# Fitting an antibody around a tyrosine on a bacterial immunity protein

Let us begin with a tyrosine. It sat on a helix of our target, a bacterial colicin/pyocin immunity protein, and the heavy-chain loops of an antibody Fv gathered around it. Every structure and change in binding that follows came from a computational prediction, and none was observed in an experiment.

Here is the target: MNNKMDRNELIELVKKILDCEGTEEEVDEMISKLEQNVIDPDISDYIYYDDLTPEQIVDKALAYKPILL

And here is the starting antibody: VH: QVQLQQSGPRLVRPSQTLSLTCAISGDSVTGKRVYWSWIRQSPSRGLEWLGRTAYSSEWKNDYAVSVKSRITVNPDTSRNQFTLQLNSVTPEDTALYYCARQHLPLPGPGKGYLDYWGQGTLVTVSS VL: QSALTQPASVSGSPGQSITISCTGTSSDIGGNGTVNWYQQHPDKAPKVLLYEDSRRASGVSSRFSGSKSGNTASLTISGLQAEDQADYHCSSFAGGTELVFGGGTKLTVL

Folding the sequences together gives this model.
Amino acid sequence: MNNKMDRNELIELVKKILDCEGTEEEVDEMISKLEQNVIDPDISDYIYYDDLTPEQIVDKALAYKPILL
Amino acid sequence: QVQLQQSGPRLVRPSQTLSLTCAISGDSVTGKRVYWSWIRQSPSRGLEWLGRTAYSSEWKNDYAVSVKSRITVNPDTSRNQFTLQLNSVTPEDTALYYCARQHLPLPGPGKGYLDYWGQGTLVTVSS
Amino acid sequence: QSALTQPASVSGSPGQSITISCTGTSSDIGGNGTVNWYQQHPDKAPKVLLYEDSRRASGVSSRFSGSKSGNTASLTISGLQAEDQADYHCSSFAGGTELVFGGGTKLTVL
């Protein structure tokens, strides 16, 4: 199984999520898949709380820089 | 099981600040996919949404236009609660006040529903 | 103001179906604002029945159904039962984030 998604695959997954395809459980599964494929722990917050396009959401998540201690 | 327990004074004088507290159990005030909201109910105006708060990297607040100049909703993570402050009250602010959780089962800023409500606090504004 | 319009009261007999309307404007229901429905028994907080126009909340009977067309949403209760006697409130979102409610409808089961 491929554990990494490229930018276009991430955008398509976010589009499906924002279109609210499927049941709540199916949307939750798509969000879980998205979270497994990006480092940014806040990507679901961009989806639920911000008014952003799929491209903006993905690019914001891919630009995330973890805090280094 | 999520439960919301309200507290605060039931009588407030005109021009003072109305303050109410909503304590959360079974969930976190910083929880994902939720907003924490205040609503009031009166015979003349029915149900009226006042405002909400949520945590998403930072605290986000939204307030109803009718009260925006007078309202603050404050989260308190250490006590797992959120408060309503309504300044400069008048007798028109007399109402039954509720806190509620706004659950977001599906994405989008204009979505969600109020799935858990506090027990209600009747606040009278009178001299 | 932009409050949603509901009939003040409706009535029906046990076993009948009734419909409660909720009419808004292009700034809320007609502008892609989703509609929720709440049931409120006397001296109780409201309880959500439907969200996103027609989705039933967890544990809500299939006797409750919803629809929306243009600026008007409808709640239909089939197979009326005595415990359905309550106030019913609709809500929508104006401007994306501002929640607005209808004036409420008192349902009497005769």
């Amino acid at each position: 199984m491929n554990n990494k998604m490229d930018r276009n695959e991430l955008i398509e997954l976010v589009k499906k999520i924002l279109d609210c395809e499927g049941t709540e459980e199916e949307v939750d599964e798509m969000i879980s898949k998205l979270e497994q494929n990006v480092i940014d722990p806040d990507i679901s917050d961009y989806i639920y709380y911000d008014d952003l396009t799929p491209e903006q959401i993905v690019d914001k998540a891919l630009a995330y820089k973890p805090i280094l201690l | 099981q999520v439960q919301l327990q309200q507290s605060g004074p039931r009588l407030v004088r005109p021009s003072q600040t109305l303050s109410l507290t909503c304590a959360i159990s079974g969930d976190s005030v910083t929880g994902k996919r939720v907003y924490w909201s205040w609503i009031r109910q009166s015979p003349s105006r029915g149900l009226e949404w006042l405002g909400r708060t949520a945590y998403s990297s930072e605290w986000k607040n939204d307030y109803a236009v009718s009260v925006k100049s007078r309202i603050t909703v404050n989260p308190d993570t250490s006590r797992n609660q959120f408060t309503l402050q309504l300044n400069s009250v008048t007798p028109e602010d007399t109402a039954l006040y509720y806190c509620a959780r706004q659950h977001l089962p599906l994405p989008g800023p204009g979505k969600g529903y109020l799935d858990y409500w506090g027990q209600g606090t009747l606040v009278t504004v009178s001299s | 103001q932009s409050a949603l319009t509901q009939p003040a009261s409706v009535s029906g007999s046990p076993g009948q179906s009734i419909t409660i309307s909720c009419t808004g404007t292009s700034s809320d229901i007609g502008g892609n604002g989703t509609v929720n429905w709440y049931q409120q028994h006397p001296d109780k907080a409201p309880k959500v029945l439907l969200y996103e126009d027609s989705r039933r909340a967890s544990g809500v009977s299939s006797r409750f159904s919803g629809s929306k067309s243009g600026n008007t949403a409808s709640l239909t209760i089939s197979g009326l039962q005595a415990e359905d006697q309550a106030d019913y409130h609709c809500s929508s979102f104006a401007g994306g984030t501002e929640l607005v409610f209808g004036g409420g409808t008192k349902l009497t089961v005769l």

Numbering runs sequentially along each chain. Antibody residues carry VH or VL, and residues without a chain label belong to the target.

Our tyrosine was Y49. Beside it lay Y48 and I47, with I17, C20 and V27 offering more nonpolar surface, while E24, D28, D42, D45 and D50 made the site acidic. Each variant was built on the best design so far, which I will call the reference, and compared with it.

## 1. VH S56I + VL R55Q

Predicted affinity decreased with this pair. VH S56, in CDR-H2, had rested against D45 and Y49, while VL R55, in CDR-L2, only grazed G22. The variant could not be placed reliably on the target. Branched isoleucine may have crowded Y49, but the replacements were not tested separately.

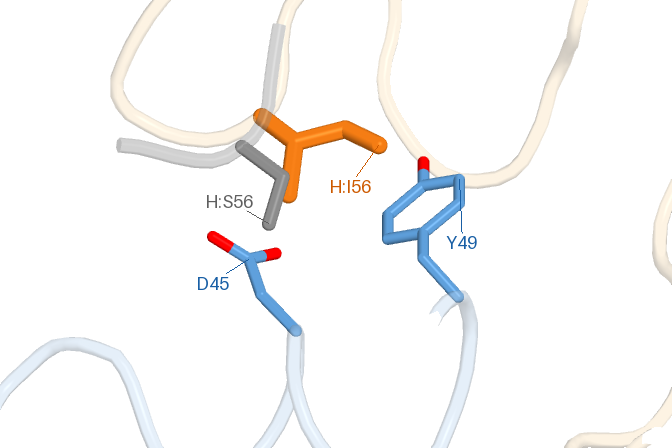
VH S56I beside D45 and Y49, with the old side chain in gray, the new one in orange and target residues in blue. Here and below, any dashes link polar atoms that lie close in one sampled model; the text follows the consensus of the predictions, so the two can differ.

## 2. VL N32H + VL G95N

Here predicted binding was essentially unchanged. These positions, in CDR-L1 and CDR-L3, made no lasting contact with the target before or after. A hydrogen bond appeared elsewhere, between VH R33 and Y48, but the starting design remained the reference.

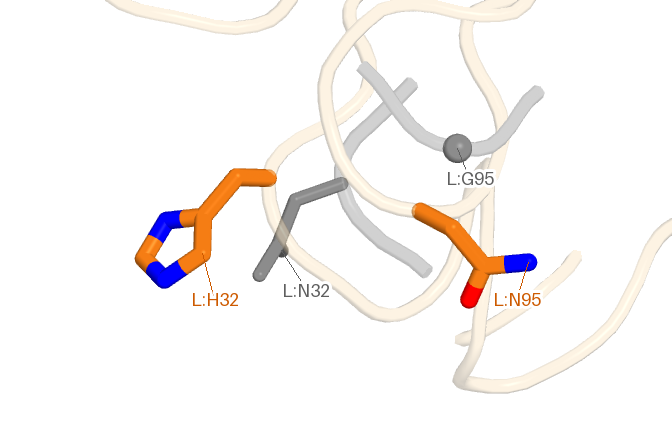
VL N32H + VL G95N, with no target residue near enough to draw.

## 3. VH R33I + VH Y35R

These CDR-H1 replacements brought a large predicted loss. VH R33 had formed a salt bridge with D28, leaned on Y48 and made a backbone hydrogen bond to Y49, while VH Y35 lay against Y49. No dependable complex emerged. Isoleucine cannot pair with an acid, and arginine removed an aromatic neighbour of Y49, so either could have contributed.

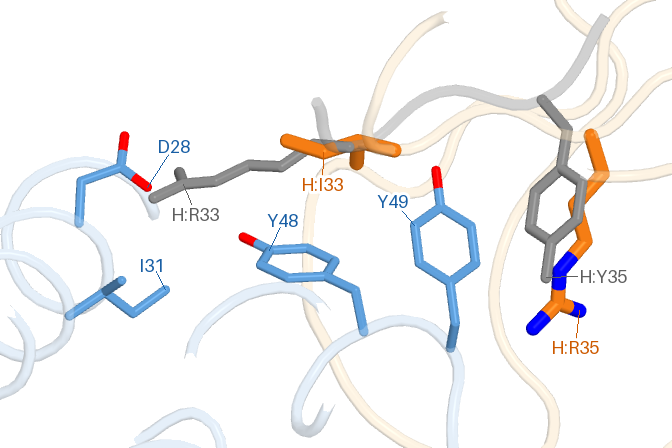
VH R33I + VH Y35R with D28, I31, Y48 and Y49.

## 4. VH R33K

Lysine at the same position came out about level in the prediction and was not kept. It preserved the salt bridge to D28, the contact with Y48 and the backbone bond to Y49. In this setting, either positive side chain apparently served.

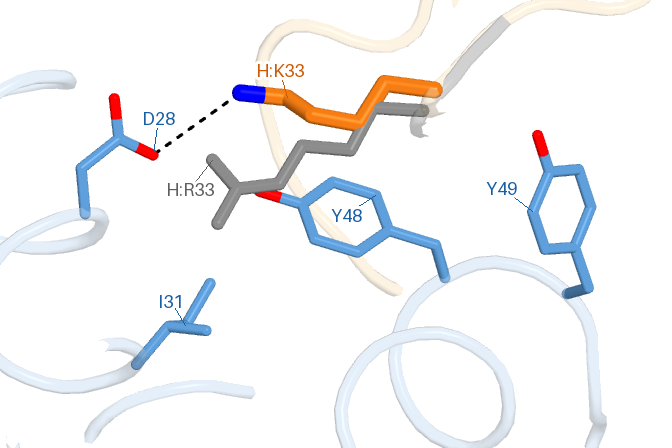
VH R33K with D28, I31, Y48 and Y49.

## 5. VH L104R + VH L106K

This CDR-H3 variant was predicted to bind far worse. VH L104 had covered Y48 and Y49, and VH L106 had touched C20, E24 and V27. You might expect positive charges to suit an acidic target, but burying a charge against nonpolar surface is costly. That may have happened at either position, although there was no trustworthy structure to check.

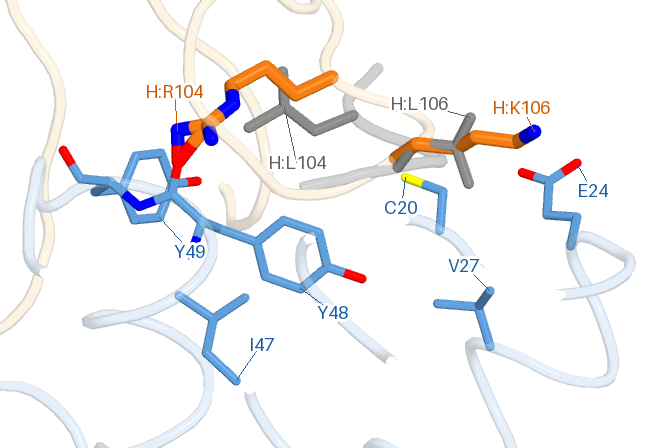
VH L104R + VH L106K among C20, E24, V27, I47, Y48 and Y49.

## 6. VH P105L + VH L106V

Predicted binding was reduced by these replacements in the same loop. VH P105 had sat against E24, next to VH L106, and the new arrangement was uncertain. Losing proline may have loosened the loop, or the shorter valine may have fallen short of C20 and V27.

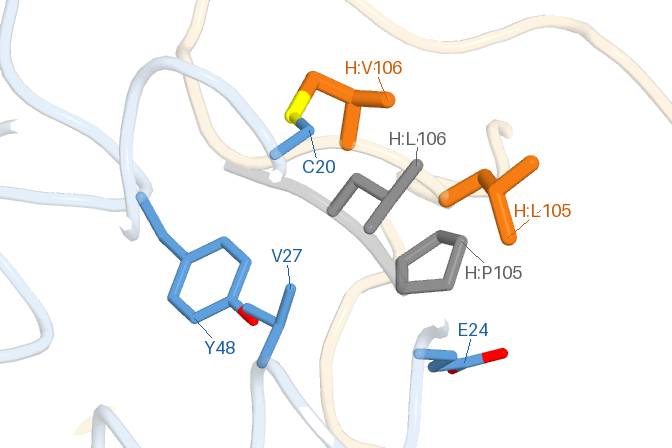
VH P105L + VH L106V near C20, E24, V27 and Y48.

## 7. VH V34W

Tryptophan at this CDR-H1 position came out behind in the prediction. VH V34 had met Y49 through a backbone hydrogen bond. With no reliable model of the variant, I can only suggest that the bulky ring disturbed the loop that presented this bond.

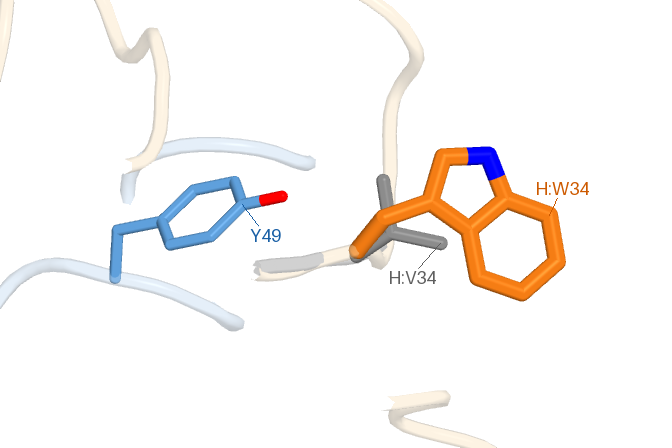
VH V34W next to Y49.

## 8. VH S56A + VH S57H

This CDR-H2 pair gave a predicted gain and became the reference. VH A56 stayed against D45 and Y49, as serine had. VH S57 had hydrogen-bonded to D42, whereas the larger histidine lay along D42, D45 and Y46, with a backbone hydrogen bond to D45 and a hydrogen bond to D50. VH R33 also gained a hydrogen bond to Y48.

It is tempting to credit histidine's reach, but a small nonpolar alanine could equally have suited the surface beside Y49. This variant did not separate them.

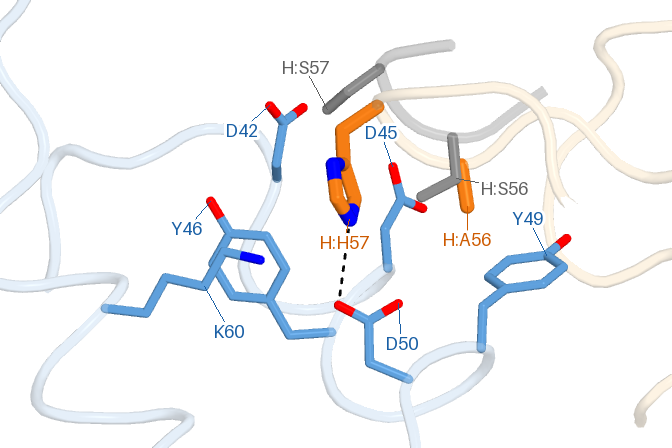
VH S56A + VH S57H with target residues D42, D45, Y46, Y49 and D50.

## 9. VH A54M

Against the new reference, predicted affinity decreased. Methionine at this CDR-H2 position still touched Y49, as alanine had, but VH K60 lost its contact with Y49 and VH R33 its hydrogen bond to Y48. The longer side chain probably displaced its neighbours around the tyrosines.

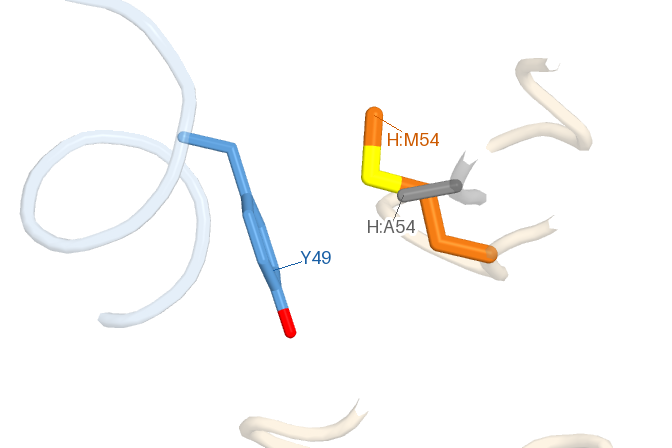
VH A54M beside Y49.

## 10. VH A54V + VH P107R

The prediction put this variant far behind. VH A54 had adjoined Y49, and VH P107, in CDR-H3, had nestled among I17, C20, I47 and Y48. No convincing placement was found. Arginine seems a poor match for that nonpolar patch, though valine may also have crowded Y49.

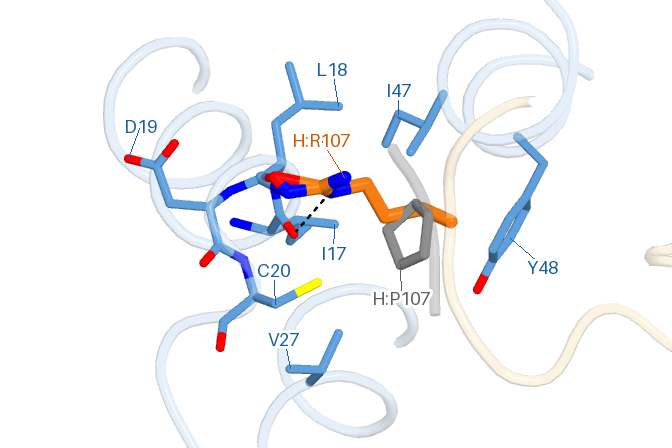
VH P107R among I17, L18, C20, V27, I47 and Y48.

## 11. VH G31F

Adding a ring to CDR-H1 left predicted binding about the same, and the reference stood. Glycine had only brushed Y49, and phenylalanine did no more. Its extra surface apparently found no partner.

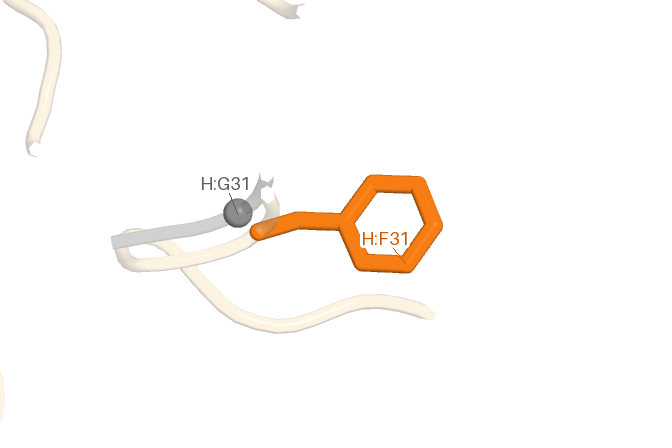
VH G31F, with no target residue close enough to be shown.

## 12. VH H103Y + VH L106R

Predicted affinity increased, and both CDR-H3 replacements were carried forward. VH H103 had lacked a stable target contact, while tyrosine hydrogen-bonded to E24. At VH 106, leucine's packing against C20, E24 and V27 gave way to hydrogen bonds from arginine to the backbone of C20 and G22. Nearby, VH P107 traded C20 for L18, and VL R55 gained a hydrogen bond to the backbone of E21.

Arginine is well suited to the exposed carbonyls of a loop, though the gain belongs to the pair. Notice, too, that positive charge could be accommodated at VH 106. That shifts suspicion in variant 5 toward VH L104R, without clearing the lysine.

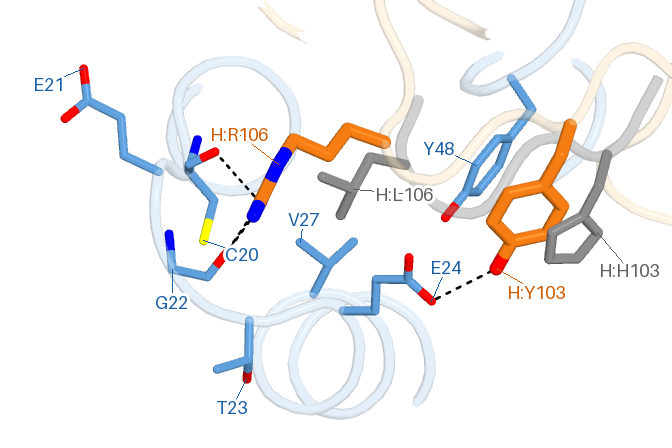
VH H103Y + VH L106R with C20, E21, G22, E24 and V27.

## 13. VH R33L + VH R106Q

Predicted binding was sharply reduced. VH L33 retained the Y48 contact and the backbone bond to Y49, but lost the D28 salt bridge and the hydrogen bond to Y48. VH Q106 touched C20 without arginine's bonds to the target backbone.

Although VH P107 regained C20, VH K32 lost its salt bridge with D45, VH L104 left Y48, and VH P105 left E24. Removing positive charges from opposite an acidic surface plausibly unsettled the wider interface, but we cannot apportion the loss.

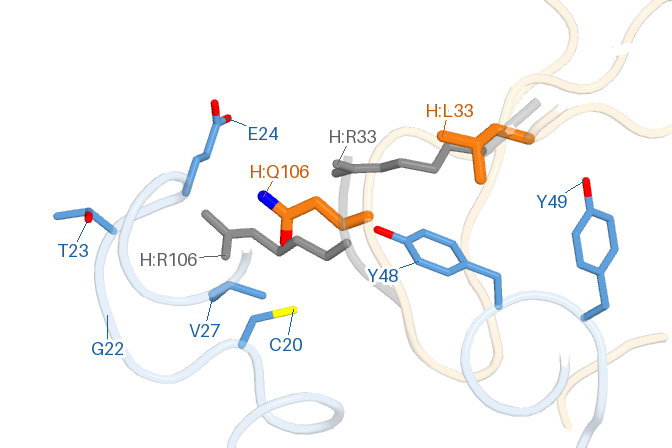
VH R33L + VH R106Q with C20, G22, E24, V27, Y48 and Y49.

## 14. VH R33K

On the current reference, this replacement was predicted to bind better, and it was kept. Lysine held on to D28, Y48 and the backbone bond to Y49, while giving up arginine's hydrogen bond to Y48. VH P107 picked up V27, and VH H57 lost its bond to D50.

Those contacts do not clearly explain the gain. Recall that the same replacement made no appreciable difference in variant 4, so its value seems to have depended on the surrounding residues.

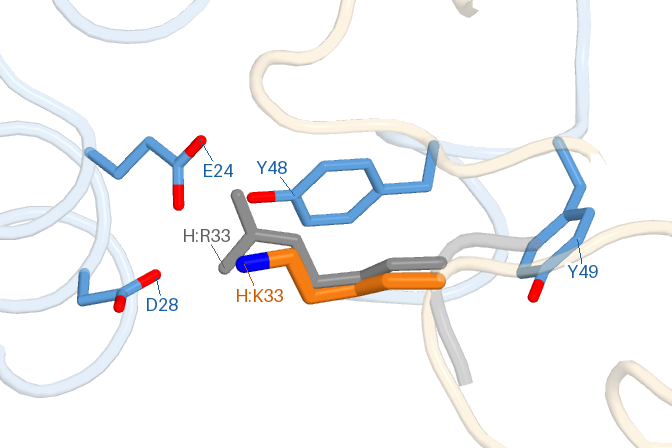
VH R33K with E24, D28, Y48 and Y49.

## 15. VH H57S

Restoring serine in CDR-H2 left predicted binding essentially unchanged, so histidine stayed. By now, VH H57 touched and hydrogen-bonded to D42 and made a backbone bond to D45. Serine kept only the hydrogen bond to D42, which apparently sufficed. This hints that VH S56A mattered in variant 8, although the background had since changed.

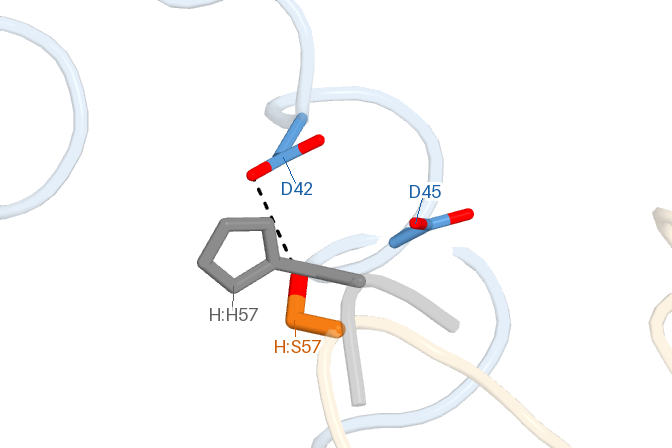
VH H57S beside D42 and D45.

## The final design and what the target wants

The best design overall came from variant 14: VH: QVQLQQSGPRLVRPSQTLSLTCAISGDSVTGKKVYWSWIRQSPSRGLEWLGRTAYAHEWKNDYAVSVKSRITVNPDTSRNQFTLQLNSVTPEDTALYYCARQYLPRPGPGKGYLDYWGQGTLVTVSS VL: QSALTQPASVSGSPGQSITISCTGTSSDIGGNGTVNWYQQHPDKAPKVLLYEDSRRASGVSSRFSGSKSGNTASLTISGLQAEDQADYHCSSFAGGTELVFGGGTKLTVL

It carried VH R33K + VH S56A + VH S57H + VH H103Y + VH L106R. It was predicted to bind far better than the start, with moderate confidence in the modelled interface.

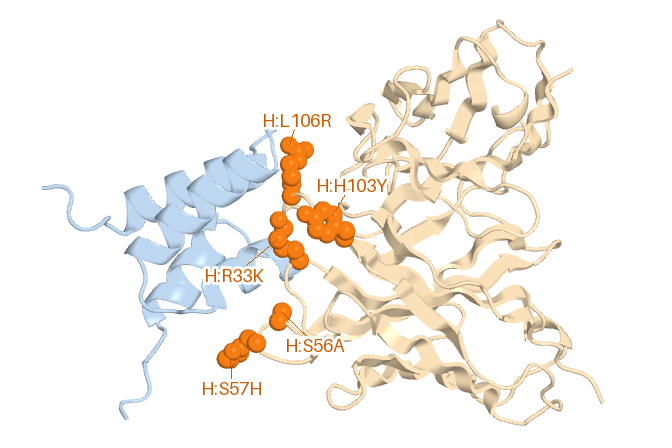
The whole final complex, with the target in pale blue, the antibody in pale orange and side chains that differ from the start as orange spheres.

So what should you take away? The predictions favored a close fit around Y49, with aromatic VH Y35, nonpolar VH L104, backbone hydrogen bonds at VH 33 and VH 34, and small side chains at VH 54 and VH 56. VH P107 covered the neighbouring patch of L18, V27, I47 and Y48.

Around that core, they favored positive partners for the acids: VH K32 for D45, VH K33 for D28 and VH K60 for D50. They also favored VH Y103 and VH R106 together, hydrogen-bonding to E24 and to the backbone from C20 to G22, respectively. Either histidine or serine at VH 57 served D42.

They argued against extra bulk at VH 34 and VH 54, and possibly VH 56. With the caution due to paired replacements, they also argued against removing the charges at VH 33 and VH 106, or putting arginine at VH 35, VH 104 or VH 107, where the antibody met aromatic and nonpolar surface.